An arginine at the end of a strand was the landmark of this site on the [ribosomal protein bS18]-alanine N-acetyltransferase from Calditrichota: both CDR1 and CDR3 of the starting nanobody reached it. All structures and binding outcomes here were computed by a model, and none was measured experimentally.

Target: MSDRLTTRYMTVEDLDAVMEIERRVFIDPWSRKSYEFEIIENRYSLPLVLEYAGKIVGYAVVWQVYEEFHIASLAIAPEQQGRGWGKYLLETLLKLADNADYALLEVRPSNTRAIRMYEQFGFTRLGVRKRYYQNGEDALVMRKMLRKL

Starting nanobody: QVQLVETGGGLVQPGGSLRLSCTASGFFFGFSYMNWVRQAPGKGLEWLSGINPNGDSTSYADSVKGRFTISRDNAKNTLYLQMNSLQPDDTAVYFCARSFVSLENLDDLDDVYWGQGTQVTVSS

Computed backbone of the complex, before any changes:
Amino acid sequence: MSDRLTTRYMTVEDLDAVMEIERRVFIDPWSRKSYEFEIIENRYSLPLVLEYAGKIVGYAVVWQVYEEFHIASLAIAPEQQGRGWGKYLLETLLKLADNADYALLEVRPSNTRAIRMYEQFGFTRLGVRKRYYQNGEDALVMRKMLRKL
Amino acid sequence: QVQLVETGGGLVQPGGSLRLSCTASGFFFGFSYMNWVRQAPGKGLEWLSGINPNGDSTSYADSVKGRFTISRDNAKNTLYLQMNSLQPDDTAVYFCARSFVSLENLDDLDDVYWGQGTQVTVSS
């Protein structure tokens, strides 16, 4: 049996595990119906799960809208954090960025660990989207330019 | 190429109303954050209002809150600003702008795409 990380497309059957992580990681979790929409309806969406030893340990949702590769959600289960798996997942996502001019994301300014990781991957801070989160917190907007020539 | 074309400006009496339109092309309007900004004679740029891609989150500067309404029609690639209760100090060139961030702090304009602007003059 391989004890390594793998990624695959998210399915509706994954949502019990995804929602369990979502509620623990985010102050303002997406609903189960939001994830169902990303899996079933949203043509621009690439919802992925991260597995280790047959268990879901993280997930991401990206939107690929021509020039923009938007990282809409990225999470690692709390008990699995600090193992470099967020970096692994981010690296895997960026390999999927076809024909996009840039990758874009929003992050809570208080999430300094995530911000540091994004900066290590070449994301730079653009500024804020005011009162972006339901609790009234601003979002820091970060962008990575993708080489296109 | 990004193009933003504002229309609907003109001369109006105090207390009057105008509706500005901004037609967008050269980018995916329905996935973009859009803004209205103005520049009064001899003054700097003033951000007025912003709207998210699907139009369900809007924001306003205190100077225009309750009088101005931002909206968008993604099927027509058009941004709107409804301006009511206009006063002489609303006289300015009004710009449509595409941004990645909130423009309340206009320090980083390198990633902002601008229209040519439309003149609004409020005078009796």

Numbering runs sequentially along each chain, with no antibody scheme, which makes that arginine the target's Arg129.

## Variant 1: p.Phe100Tyr

In the binder's CDR3, Phe100 rested against target Tyr102, Leu104 and Leu126, with a backbone hydrogen bond to Arg129. Adding a hydroxyl was expected to hurt, and the starting design stayed. The variant could not be placed reliably on the target, perhaps because a polar tip suited this largely hydrophobic patch poorly.

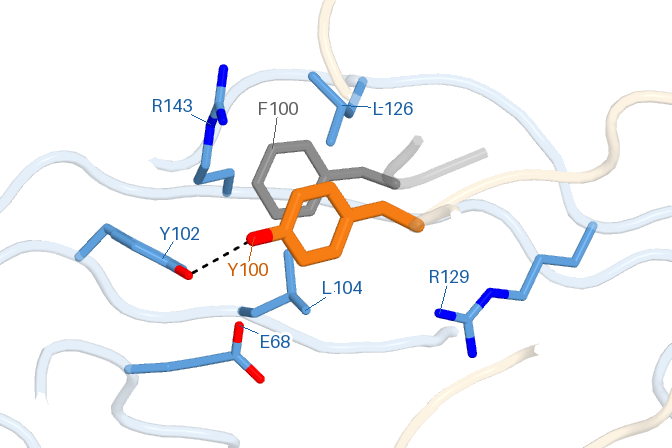
Close-up of p.Phe100Tyr, with the old side chain gray, the new one orange, and target residues including Tyr102, Leu104 and Leu126 blue. Here and below, any dashes link polar atoms that lie close in one sampled model; some don't hold up in repeat predictions, and the text doesn't count them.

## Variant 2: p.Phe31Met + p.Ser57Asn

Phe31 in CDR1 lay against target Tyr44 and Val65, while Ser57 in CDR2 had no consistent partner. With both mutations the modelled interaction got stronger, making this the best design so far. Met31 contacted target Trp63 and Val65, and Asn57 grazed Lys130 and Arg131. Either a more flexible hydrophobic side chain or a longer polar one could have contributed, but neither was tested alone.

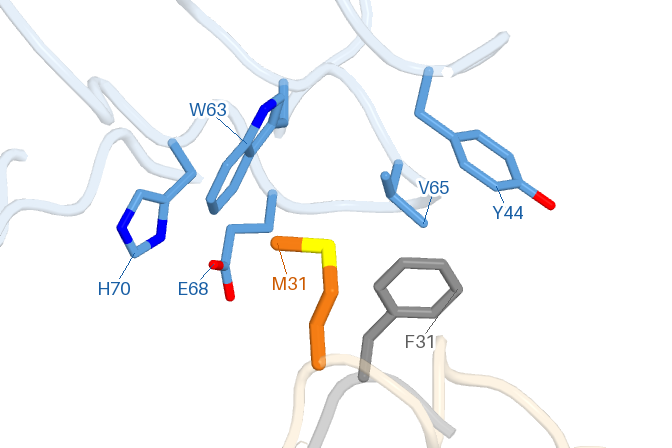
The p.Phe31Met mutation beside target Tyr44, Trp63 and Val65.

## Variant 3: p.Val101Leu + p.Asp111Gly

Within CDR3, Val101 nestled among target Leu126, Gly127, Val128 and Val141, and Asp111 formed a salt bridge with target Arg143. This pair was expected to hurt badly and was dropped. No dependable binding mode emerged. Glycine cannot supply the salt bridge and leucine may have crowded the strands, though this variant alone could not separate the effects.

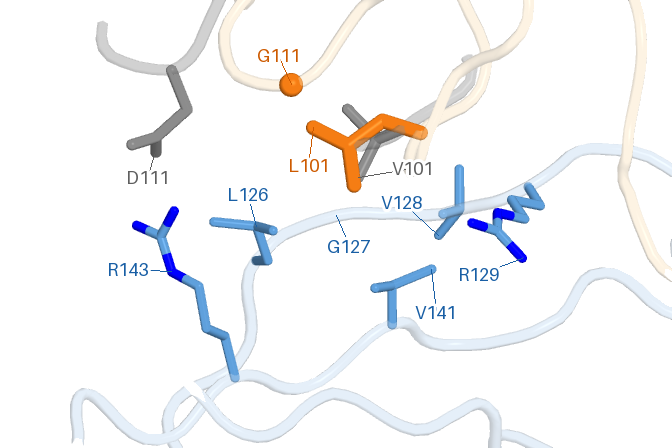
View of p.Val101Leu + p.Asp111Gly with target Leu126, Val128, Val141 and Arg143.

## Variant 4: p.Val101Ile

Binder Val101, against target Leu126, Gly127, Val128 and Val141, was lengthened by one carbon. The modelled interaction was essentially unchanged, so valine stayed. Ile101 kept the same partners, although binder Met31 lost contact with target Val65. Isoleucine branches at the beta carbon as valine does, which probably preserved the fit.

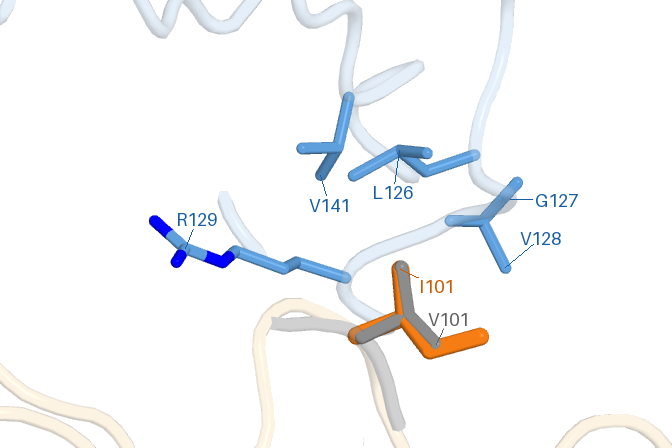
Target Leu126, Gly127, Val128 and Val141 around p.Val101Ile.

## Variant 5: p.Phe27Asp

Phe27 in CDR1 only brushed target Glu67. With aspartate there, the modelled interaction became much weaker, and the mutation was discarded. The complex had no trustworthy arrangement. Repulsion from the glutamate was one possible cause, and another was that the aromatic ring had supported the shape of CDR1.

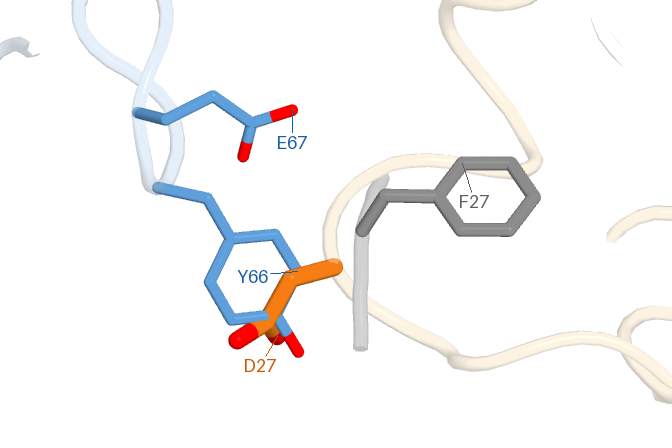
The p.Phe27Asp variant laid onto the earlier design's pose, near target Tyr66 and Glu67.

## Variant 6: p.Val101Leu

Leucine was now the only change, replacing the binder valine that touched target Leu126, Gly127, Val128 and Val141. It was expected to hurt severely, and Val101 remained. Again the binder found no reliable placement, so leucine was sufficient to cause a drop like that in variant 3. Since its isomer isoleucine was tolerated, branch position seemed to matter more than volume.

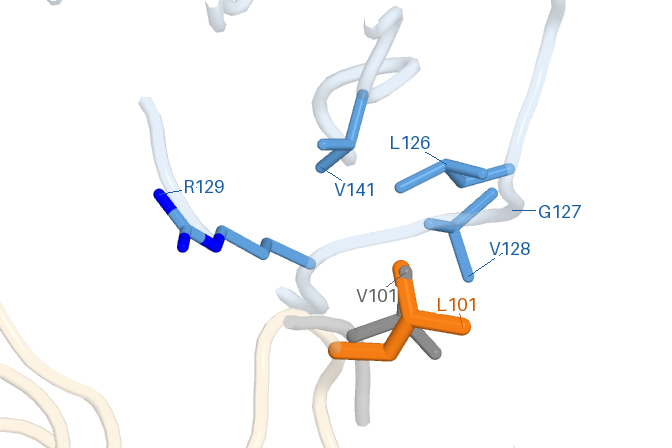
The p.Val101Leu mutation alone, facing target Leu126, Val128 and Val141.

## Variant 7: p.Tyr33Met

Tyr33 in CDR1 leaned on target Arg129. Methionine was expected to help and joined the best design so far. It kept the arginine contact, while binder Asn57 gained a hydrogen bond to the backbone of target Lys130. Binder Phe28 and Met31 lost their respective contacts with target Tyr66 and Val65. A slimmer side chain may have let the binder settle differently around the arginine.

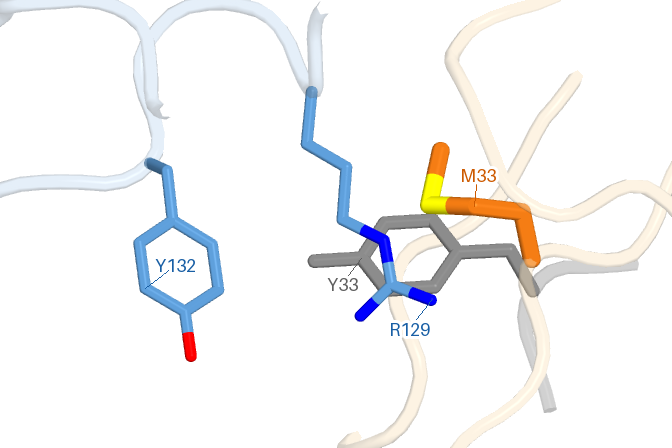
Close-up of p.Tyr33Met with target Arg129 and Tyr132.

## Variant 8: p.Phe27Arg

Binder Phe27 now made glancing contact with target Tyr66 and Glu67. Arginine made the modelled interaction far weaker and was not kept. Arg27 did lie against Tyr66, so the contacts did not explain the drop. With both charges faring badly here, a role for phenylalanine in supporting the loop looked likelier than simple electrostatics.

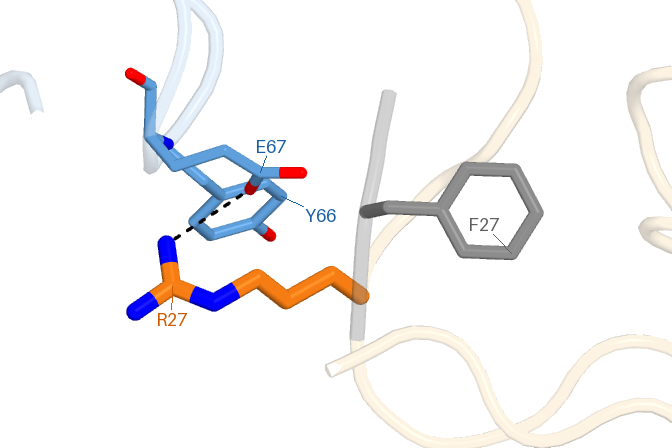
Target Tyr66 and Glu67 next to p.Phe27Arg.

## Variant 9: p.Gly26Arg

The neighboring CDR1 residue, Gly26, also skimmed target Tyr66 and Glu67. Its replacement was expected to hurt, so glycine stayed. Arg26 touched the same residues just as lightly, while binder Arg98 lost its salt bridge to target Glu67 and its hydrogen bond to target Tyr102. Glycine may have allowed a loop shape that kept those interactions aligned.

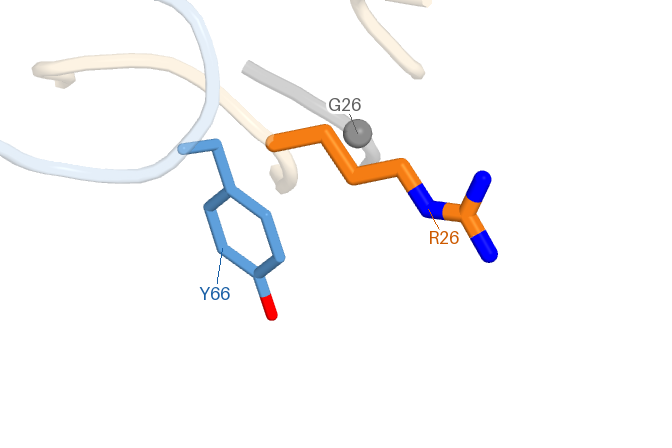
The p.Gly26Arg mutation near target Tyr66.

## Variant 10: p.Met33Trp

Binder Met33, resting on target Arg129, was exchanged for the largest aromatic side chain. The modelled interaction weakened, leaving methionine in place. Trp33 reached target Tyr132 as well as Arg129, and binder Phe28 picked up target Tyr44, but binder Glu104 lost its salt bridge to target Lys130. As with tyrosine, a bulky ring here may have compromised the surrounding fit.

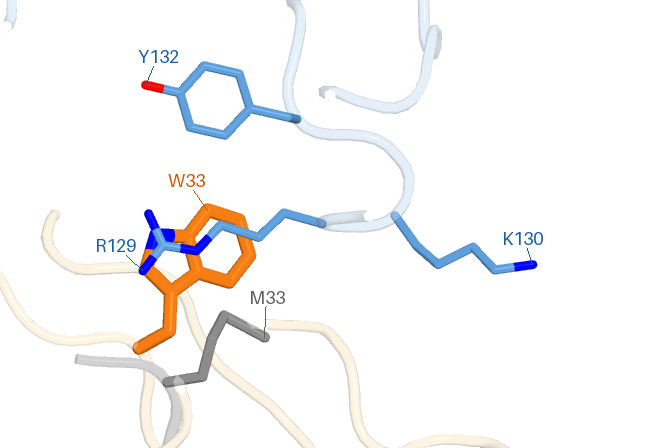
View of p.Met33Trp with target Arg129, Lys130 and Tyr132.

## Variant 11: p.Met33Asp

The same methionine against target Arg129 was next replaced by a short, acidic residue. This was expected to help, and the variant became the best design so far. Asp33 formed a salt bridge with Arg129, and binder Phe28 gained contact with target Tyr44.

Elsewhere, binder Asn57 lost a hydrogen bond to the backbone of target Arg131, and binder Arg98 lost its links to target Glu67 and Tyr102. Matching the charge of Arg129 apparently outweighed those costs.

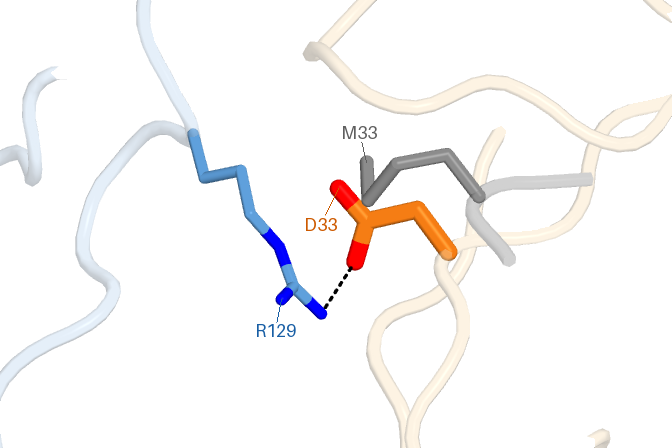
Target Arg129 beside p.Met33Asp.

## Variant 12: p.Ser102Val

Ser102 in CDR3 paired backbone to backbone with target Val128, hydrogen bonded to the backbone of Lys130 and lay against that lysine. The modelled interaction got much weaker with valine, which was rejected. No convincing complex was predicted. Valine lacks the hydroxyl and adds a branch, and either could have upset such a close approach to the target's main chain.

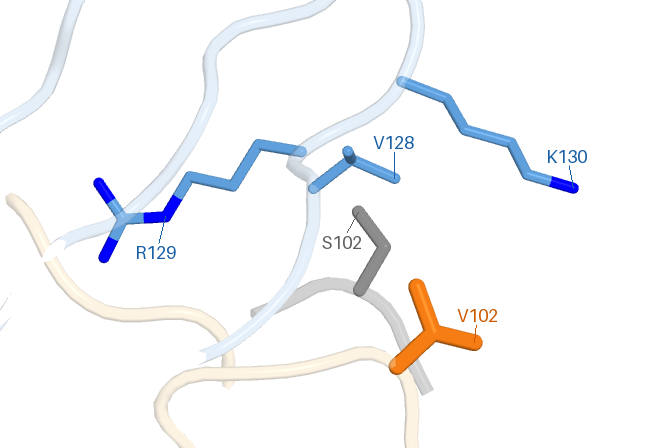
Close-up of p.Ser102Val along target Val128, Arg129 and Lys130.

## Variant 13: p.Phe100Tyr

This mutation returned in the updated binder, where Phe100 still sat on target Tyr102, Leu104 and Leu126. It was expected to hurt greatly, and phenylalanine was retained. Tyr100 kept those contacts and hydrogen bonded to target Tyr102. Binder Asn57 and Glu104 also gained polar interactions with target Arg131, while binder Phe28 lost target Trp63.

The contacts did not readily explain so large a penalty. The cost of burying a hydroxyl beside leucines would fit both tests of this mutation.

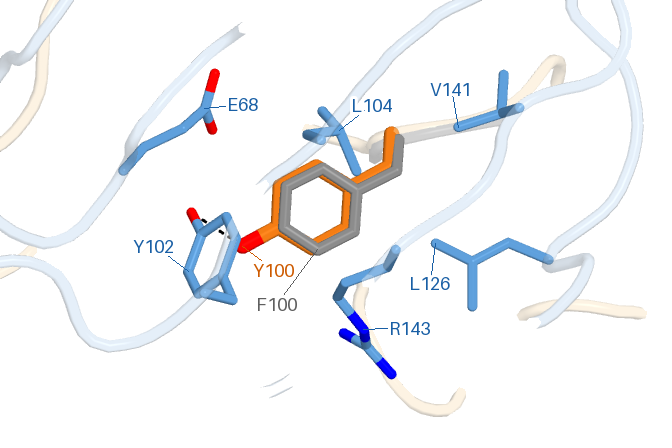
The p.Phe100Tyr mutation among target Tyr102, Leu104, Leu126 and Val141.

## Variant 14: p.Ser102His

Histidine replaced binder Ser102, which was hydrogen bonded to the backbones of target Val128 and Lys130. A far weaker modelled interaction followed, and serine stayed. The binder's position on the target became uncertain. Histidine can form hydrogen bonds, yet it fared badly as valine had, suggesting that this spot needed a small side chain.

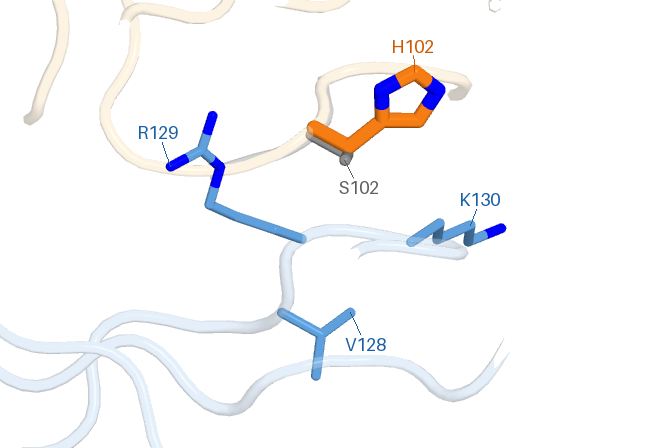
Target Val128, Arg129 and Lys130 alongside p.Ser102His.

## Variant 15: p.Phe28Met + p.Met31Phe

In CDR1, Phe28 touched target Tyr44 and Trp63, while Met31 touched Trp63 and made a backbone hydrogen bond to Arg129. Swapping the side chains strengthened the modelled interaction, and both mutations were kept. Met28 lay on target Trp63 and Val65. Phe31 retained the backbone bond and spread across target Trp63, His70 and Tyr132.

The ring plausibly suited that aromatic cluster, but neither mutation could be credited alone. Position 31 had moved the opposite way in variant 2, also as part of a favorable pair, so its preference may have depended on its neighbors.

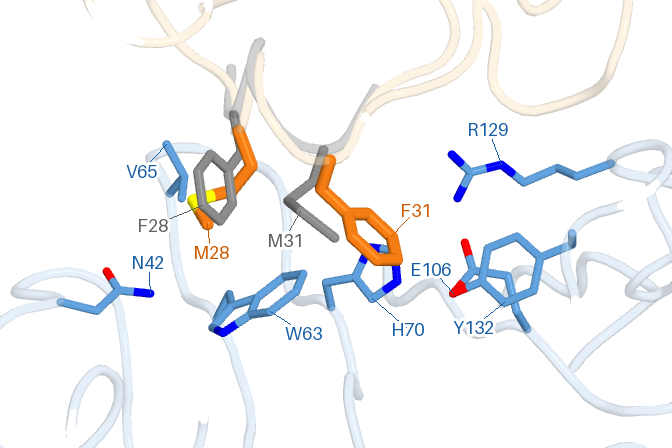
View of p.Phe28Met + p.Met31Phe with target Trp63, Val65, His70 and Tyr132.

## What the predictions favored

Variant 15 was the best design overall, with a confidently modelled interface and much stronger predicted binding than the start. Its net change was p.Phe28Met + p.Tyr33Asp + p.Ser57Asn.

Final nanobody: QVQLVETGGGLVQPGGSLRLSCTASGFMFGFSDMNWVRQAPGKGLEWLSGINPNGDNTSYADSVKGRFTISRDNAKNTLYLQMNSLQPDDTAVYFCARSFVSLENLDDLDDVYWGQGTQVTVSS

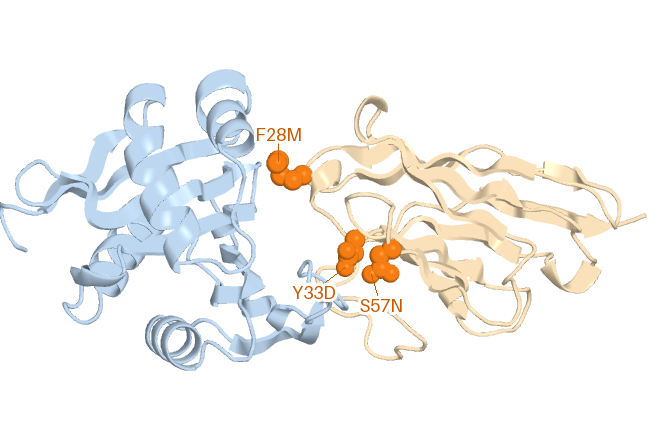
The whole final complex, with the target pale blue, the binder pale orange and side chains that differ from the start as orange spheres.

In CDR3, the predictions favored a close fit to the target's strands: phenylalanine at binder position 100, beta-branched valine or isoleucine at 101, and a small serine at 102 against the target backbone. In CDR1, they favored aspartate at 33 opposite target Arg129, with methionine at 28 and phenylalanine at 31 together covering the surface around target Trp63. Binder Arg98, Glu104 and Asp111 added salt bridges to target Glu68, Lys130 and Arg143, respectively, and binder Asn57 hydrogen bonded to target Arg131, though none of these was tested in isolation.

The binder residues to avoid, by the same predictions, were tyrosine at 100, leucine at 101, valine or histidine at 102, and large aromatics at 33. Gly26 and Phe27 were best left alone: they scarcely met the target, yet every charged replacement tried there weakened the modelled interaction.